Substitutions in a nanobody designed against a DUF985 domain protein

The starting design was a 123-residue nanobody, modelled with CDR3 lying across the strands of its target, a DUF985 domain-containing protein from Pseudonocardiaceae. CDR2 and part of the framework met the neighbouring loops. Every structure, gain, loss and neutral result here was computed rather than measured.

Target sequence: MPTPSEIIEHLGLVPLPVEGGLFTQSHRSSEASAIYYLLEPPSVSARHRLDRLEIWLFHGGSPVAMTLESPDGSISHVVLGLDVAAGQRPQVVVPAGVWQSASSLGTWSLVGTVVVPPYTDDSVEFSGS

Starting nanobody: QVQLQESGGGLVQAGGSLRLSCAASGQTSSILAMGWFRQAPGKEREFVALIILDDGSTYYADSVQGRFTISRDNAETTVYLQMNSLKPEDTAVYYCAALVIIRDGGPYLQWYWGQGTQVTVSS

Here is the predicted structure of the unmutated complex.
């Protein structure tokens, strides 16, 4: 199992402004953007929403707790991880307009996120600042 | 909000045992997970153990696996850390931690921390 420091060094992760966590862009095209994203408590993915689809993909470490709020006000809690028998899911789709927040449930979690169409600074809204 | 009160720290000889407790109060229905981090002198705070309150799933740092056990009291929002086979390397301030859903202005996740309790393991 790699250490967080090894992951940061070999993937070139840097702080993600405003949202939190450490990231690097792994792909960008006219079709989609993708990142590697590392969460280490007490750092969280701050509450935000996108005007487009985002898919979270678990890669390793501890599972990730996610809180999602749809535009109609309904709230769900999901755990991104590999223990499917316990109700965890290795992939979570966050539709456009859904508020999201996330935290690792252990030392660290490495995920990927894919945004379709590609992420832009104009696509994201943060709450409570 | 959520307040966390630790107890049970102290001085113990290597090979010995201690049991830490953390009681949560306030908006405890908002807590998803509770657990422990620790900070040794000159080091960063590190994860020790976590229990998911909904389903009882537990997670441990590699350094404590098999020696420490996290558990909870179902009747109250209290978690325990049973620390067995203690080593001088376990010496640290142990912080209770809670991962909480904050619902004001829409839901998001935040960690809350206790004030810490000192554990000292003498050789």
């Amino acid at each position: 199992m790699p250490t967080p420091s090894e992951i940061i060094e070999h993937l070139g992760l840097v702080p993600l402004p405003v949202e939190g966590g450490l990231f690097t862009q792994s792909h960008r095209s006219s079709e989609a953007s993708a990142i590697y994203y590392l969460l280490e408590p007490p750092s969280v993915s701050a509450r935000h929403r996108l005007d487009r689809l985002e898919i979270w993909l678990f890669h390793g470490g501890s599972p990730v707790a996610m809180t999602l709020e749809s535009p109609d006000g309904s709230i769900s809690h999901v755990v991104l991880g590999l223990d499917v028998a316990a109700g965890q899911r290795p992939q979570v789709v966050v539709p456009a307009g859904v508020w999201q927040s996330a935290s690792s449930l252990g030392t660290w979690s490495l995920v990927g996120t894919v945004v379709v169409p590609p992420y832009t600074d104009d696509s994201v809204e943060f709450s409570g600042s | 909000q959520v307040q966390l009160q630790e107890s049970g720290g102290g001085l113990v000889q290597a090979g010995g045992s201690l049991r830490l407790s953390c009681a949560a109060s306030g908006q405890t229905s908002s807590i998803l997970a509770m657990g422990w981090f620790r900070q040794a002198p000159g080091k960063e705070r590190e994860f020790v153990a976590l229990i998911i309150l909904d389903d009882g799933s537990t997670y441990y740092a590699d350094s404590v696996q098999g020696r420490f056990t996290i558990s909870r009291d179902n009747a109250e929002t209290t978690v325990y850390l049973q620390m067995n086979s203690l080593k001088p390397e376990d010496t640290a301030v142990y912080y209770c931690a809670a991962l909480v859903i904050i619902r004001d202005g829409g839901p998001y996740l935040q960690w809350y921390w206790g004030q810490g309790t000192q554990v000292t393991v003498s050789s």

Numbering runs sequentially along each chain and follows no antibody scheme. In CDR3, the binder's Leu99, Ile101, Pro107 and Leu109 rested on the target's strands, while Tyr108 lay against target Arg47. The binder's Leu50 and Ile52 met target Leu105, and its Phe37, Trp111 and Trp113 covered target Pro41 and Pro42. Each variant was made from the running best, initially this design, and compared with it.

In the computational screen, L109G was predicted to weaken binding greatly. The binder's Leu109 had sat against target Ala65, Ala102 and Ser103, with a backbone hydrogen bond to Ser101. The variant could not be placed reliably. Glycine probably left that small-residue patch uncovered and made the loop more flexible.

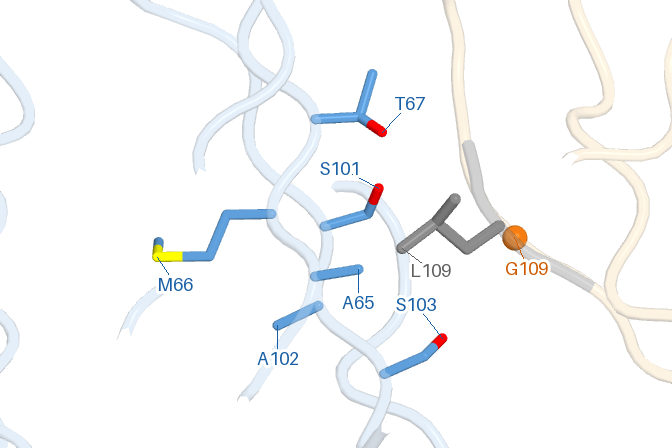
L109G beside target Ala65, Ser101, Ala102 and Ser103, with the old side chain in gray, the new one in orange and target residues in blue. Only one of the repeated predictions is pictured each time, with dashes for its possible hydrogen bonds; a bond that most other predictions lack is treated as absent in the text.

In the L109Y variant, the binder's predicted hold on the target was weaker, though the drop was smaller than with glycine. Its placement was also uncertain. Tyrosine kept some nonpolar bulk, but its long, flat ring may have fitted the target's alanines less well than leucine.

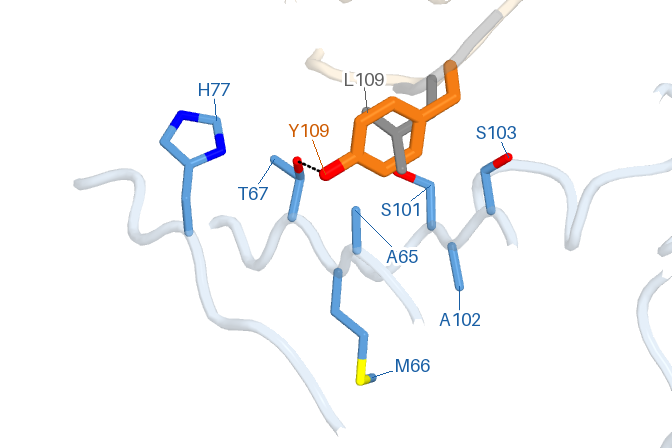
L109Y with target Ala65, His77, Ala102 and Ser103.

The computed affinity of the G106S variant, set against the running best, came out far behind. The binder's Gly106, in CDR3, had only grazed target Arg47 and Glu69, and serine gave no dependable model of the complex. Such light contacts hardly explain the loss. The loop may have needed backbone angles that glycine adopts most easily.

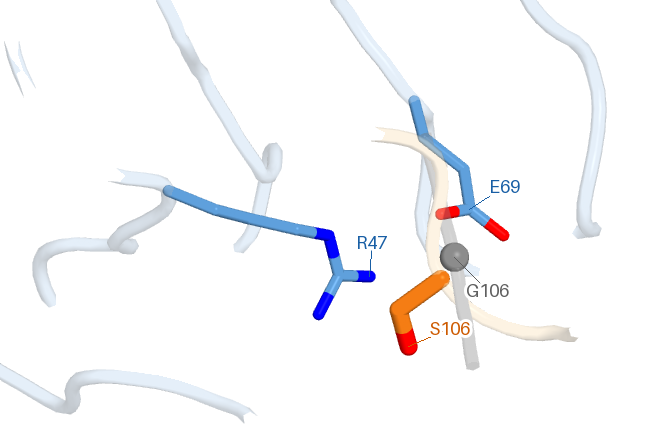
G106S laid onto the earlier design's pose, near target Arg47 and Glu69.

In the L109V variant, predicted recognition of the target was much poorer, and the binding arrangement was unresolved. Valine is nonpolar like leucine, but it is shorter and branches next to the backbone, so it may have fallen short of the surface around target Ala65.

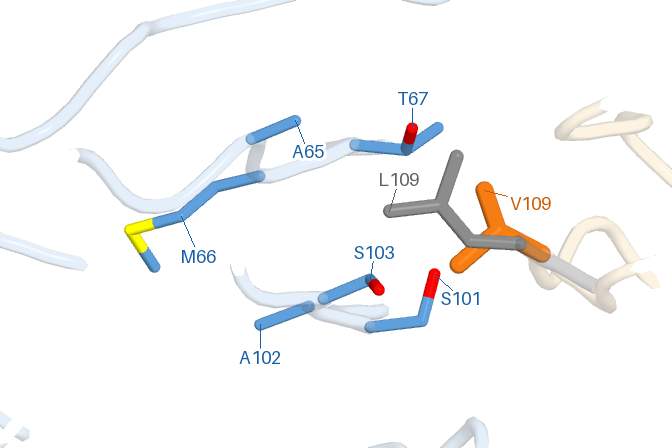
L109V with target Ala65, Ser101, Ala102 and Ser103.

The binder was next altered by P107R, and its modelled grip loosened sharply. Its Pro107, in CDR3, had rested on target Thr67, Glu69 and Ile75 and made a backbone hydrogen bond to Arg47. No trustworthy placement emerged with arginine, whose long, charged side chain was plausibly too large for the spot and unwelcome near the target's own arginine.

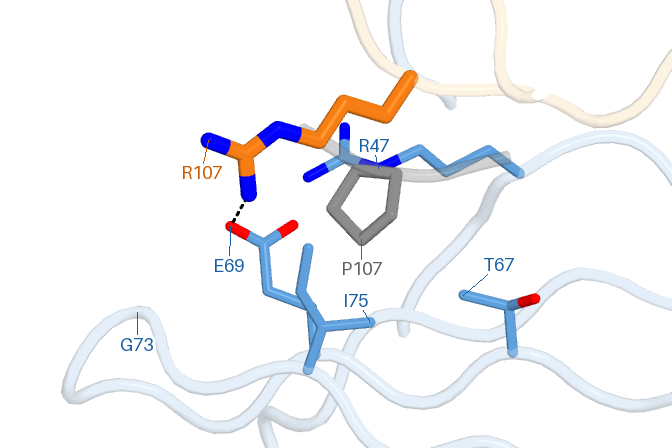
P107R among target Arg47, Thr67, Glu69 and Ile75.

A33V was predicted to weaken binding substantially. The binder's Ala33, in CDR1, had just brushed target Leu105, and with valine the complex became uncertain. The extra methyl groups may have crowded that leucine or the binder residues around it.

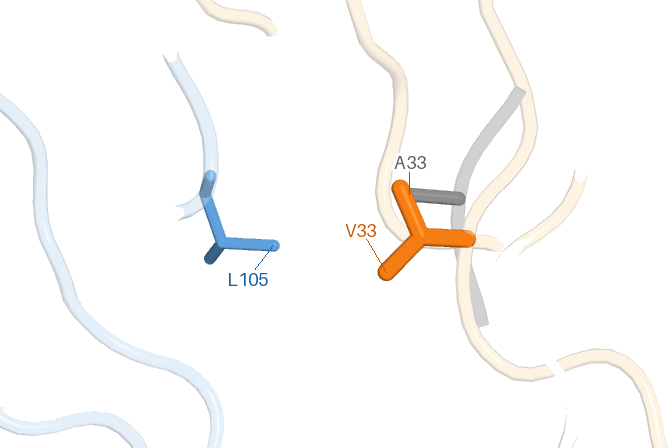
A33V next to target Leu105.

In the I52V variant, the binder's predicted hold was much stronger, and it became the running best. Valine at this CDR2 position kept isoleucine's contact with target Leu105. The binder's Tyr59 now reached Leu105 too, while giving up a hydrogen bond to target Gln88. Removing one carbon may have let CDR2 settle more snugly around the leucine.

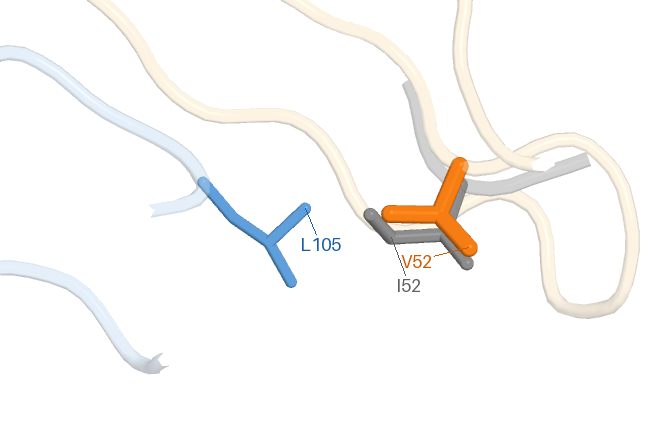
I52V next to target Leu105.

The estimated affinity of the G105N variant came out about even with the running best. Asparagine at this CDR3 position kept the backbone hydrogen bond that glycine had made to target Arg47 and added no contact, suggesting that the side chain had little part in the interface. The substitution was not carried forward.

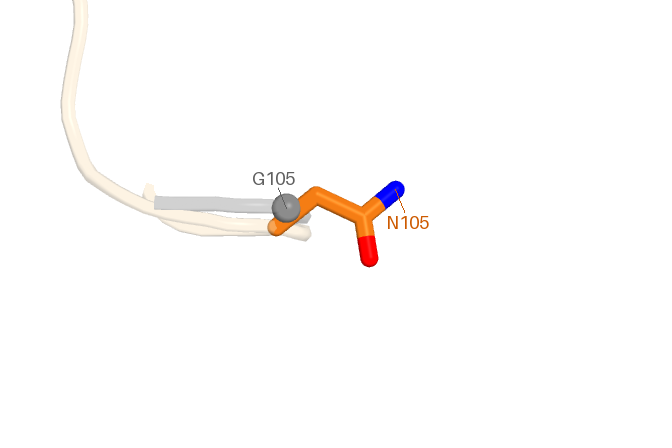
G105N, with no target residue close enough to be drawn.

In the L50W variant, modelled recognition of the target was far poorer. The binder's Leu50, in CDR2, had leaned on target Leu105, whereas the tryptophan version found no convincing position. The large indole ring probably overfilled the space around that leucine.

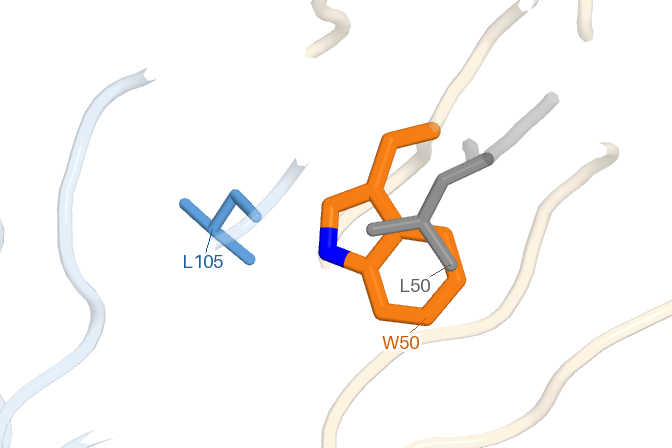
L50W next to target Leu105.

With Y59L, the binder's computed grip loosened greatly. Leucine at this CDR2 position still touched target Pro63 and Leu105, as tyrosine had, but the binder's Val52 lost its contact with Leu105. Tyrosine's ring may therefore have helped hold the whole cluster in shape.

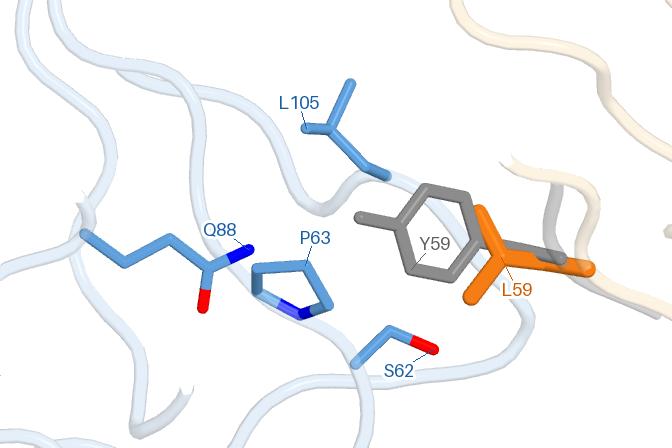
Y59L with target Pro63, Gln88 and Leu105.

The screen predicted that Y59W would weaken binding severely. It was unclear where this variant would sit, so nothing could be said of its contacts with target Pro63 and Leu105. With both leucine and tryptophan faring poorly, the site seemed to need tyrosine's particular size and shape.

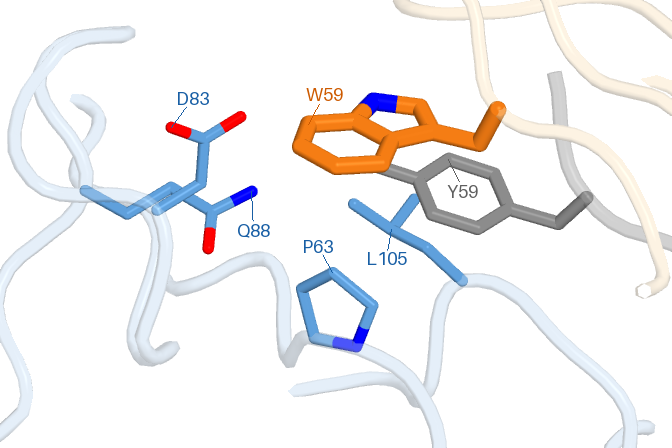
Y59W with target Pro63, Asp83, Gln88 and Leu105.

In the W111A variant, the expected hold on the target was far weaker, and no reliable complex was obtained. The binder's Trp111, in CDR3, had covered target Pro41 and Pro42 and hydrogen bonded to Ser103. Aromatic rings stack well on prolines, and alanine could supply neither that surface nor a side-chain hydrogen bond, which likely accounted for the loss.

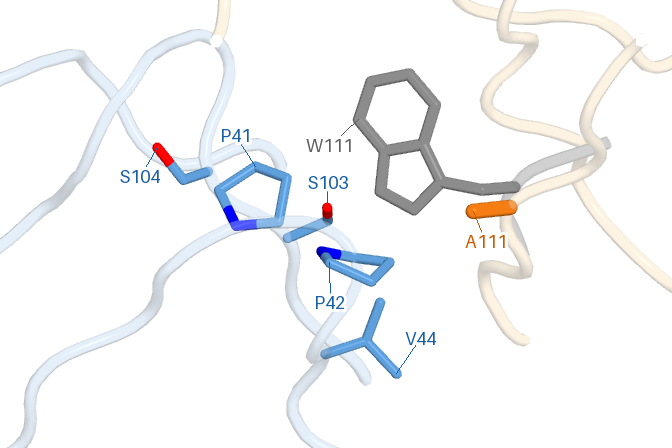
W111A with target Pro41, Pro42, Val44 and Ser103.

The predicted affinity of the Q110D variant came out ahead, so it joined I52V in the running best. The binder's Gln110, in CDR3, had made no lasting contact, and aspartate only skimmed target Val44. Next door, the binder's Leu109 gained a contact with target Met66. No salt bridge appeared, so the benefit may have come indirectly, through the seating of the loop.

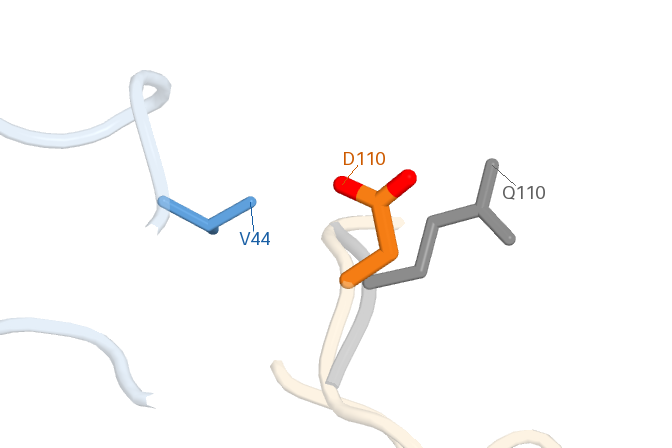
Q110D near target Val44.

In the L99Y variant, computed recognition was much poorer. The binder's Leu99, in CDR3, had lain against target Ser103, and tyrosine left the docking in doubt. A rigid ring was perhaps more than the gap above that small residue could take.

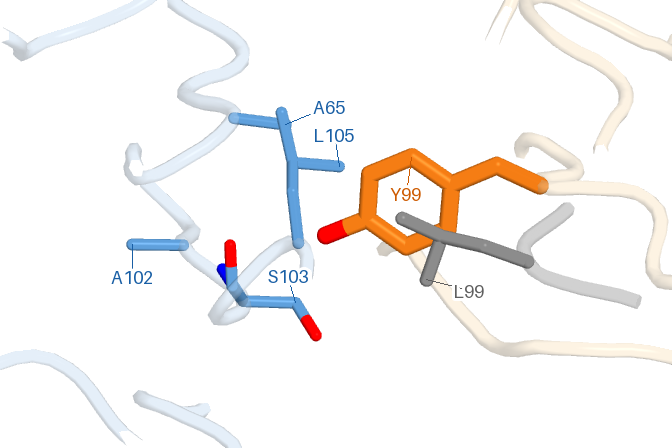
L99Y with target Ala65, Ala102, Ser103 and Leu105.

The binder was altered by L109V again, now alongside I52V and Q110D, and its predicted grip loosened greatly. This time the contacts could be read. Valine kept the backbone hydrogen bond to target Ser101 and lay against Ser101 and Ala102, but lost leucine's contacts with Ala65 and Met66. That supported the idea that this position must reach across to a second strand.

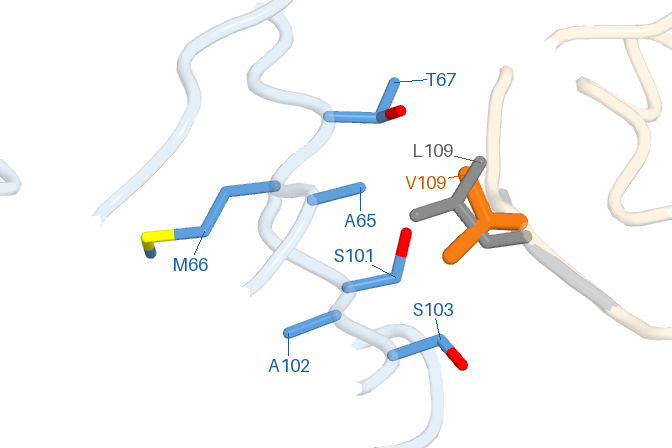
L109V with target Ala65, Met66, Ser101 and Ala102.

L99F was predicted to weaken binding by a wide margin. As with tyrosine, the leucine contact with target Ser103 gave way to an uncertain complex. Phenylalanine has no hydroxyl, so the ring itself was the likelier problem in both variants.

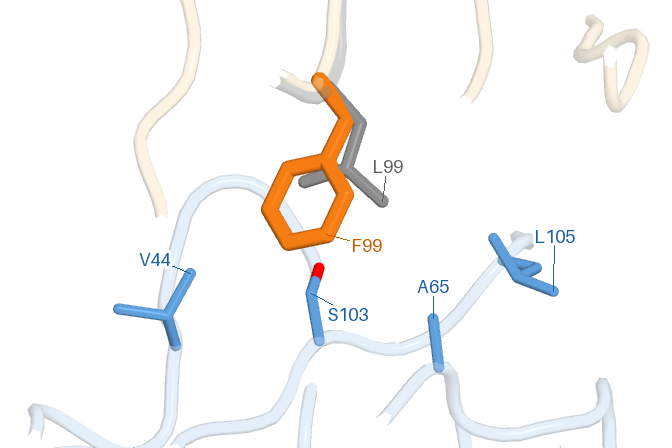
L99F laid onto the earlier design's pose, near target Val44, Ala65, Ser103 and Leu105.

In the P107T variant, the binder's modelled hold was stronger, and the substitution was kept. Threonine retained the backbone hydrogen bond to target Arg47 and the contacts with Thr67 and Ile75. It also made a backbone hydrogen bond to Glu69, although the binder's Gly105 lost its bond to Arg47. Unlike proline, threonine has a backbone NH to donate, and unlike arginine it is compact, which may explain why it suited the site.

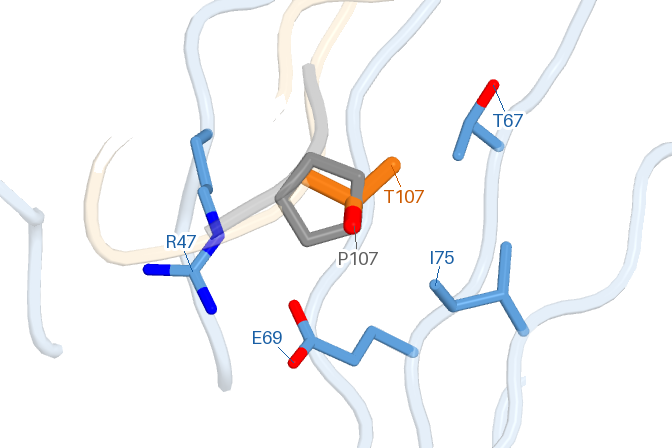
P107T among target Arg47, Thr67, Glu69 and Ile75.

The best design overall was I52V+Q110D+P107T. It was predicted to bind far better than the start, with a confidently modelled interface.

Final nanobody: QVQLQESGGGLVQAGGSLRLSCAASGQTSSILAMGWFRQAPGKEREFVALIVLDDGSTYYADSVQGRFTISRDNAETTVYLQMNSLKPEDTAVYYCAALVIIRDGGTYLDWYWGQGTQVTVSS

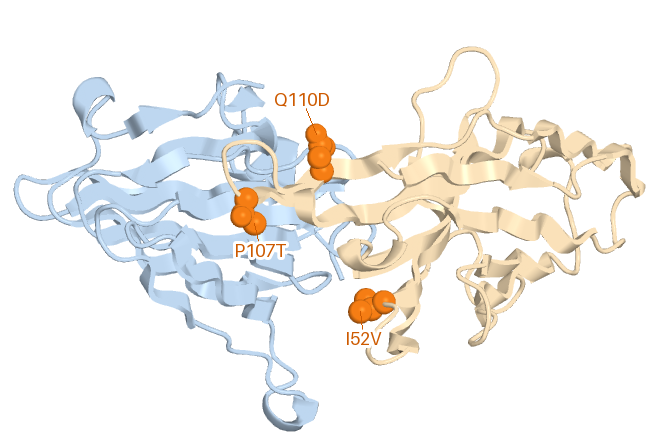
The whole final complex, with the target in pale blue, the binder in pale orange and the side chains that differ from the start as orange spheres.

For this target, the predictions favored closely fitted side chains over added bulk. Target Leu105 was best surrounded by the binder's Leu50, Val52 and Tyr59, with Ala33 staying small. On the strands, they favored leucine at binder position 109, long enough to span from target Ala102 to Ala65 and Met66, and leucine at position 99 over target Ser103. Target Pro41 and Pro42 called for the broad ring of the binder's Trp111, accompanied by its Phe37 and Trp113, which were never varied.

Near target Arg47 and Glu69, the predictions favored glycine at binder position 106 and a compact residue able to donate a backbone hydrogen bond, threonine, at 107. Aspartate was preferred to glutamine at binder position 110, and 105 tolerated asparagine. The changes to avoid in the binder were aromatic rings at 50, 99 or 109, valine at 33, serine at 106, arginine at 107, leucine or tryptophan at 59, and smaller side chains at 109 or 111.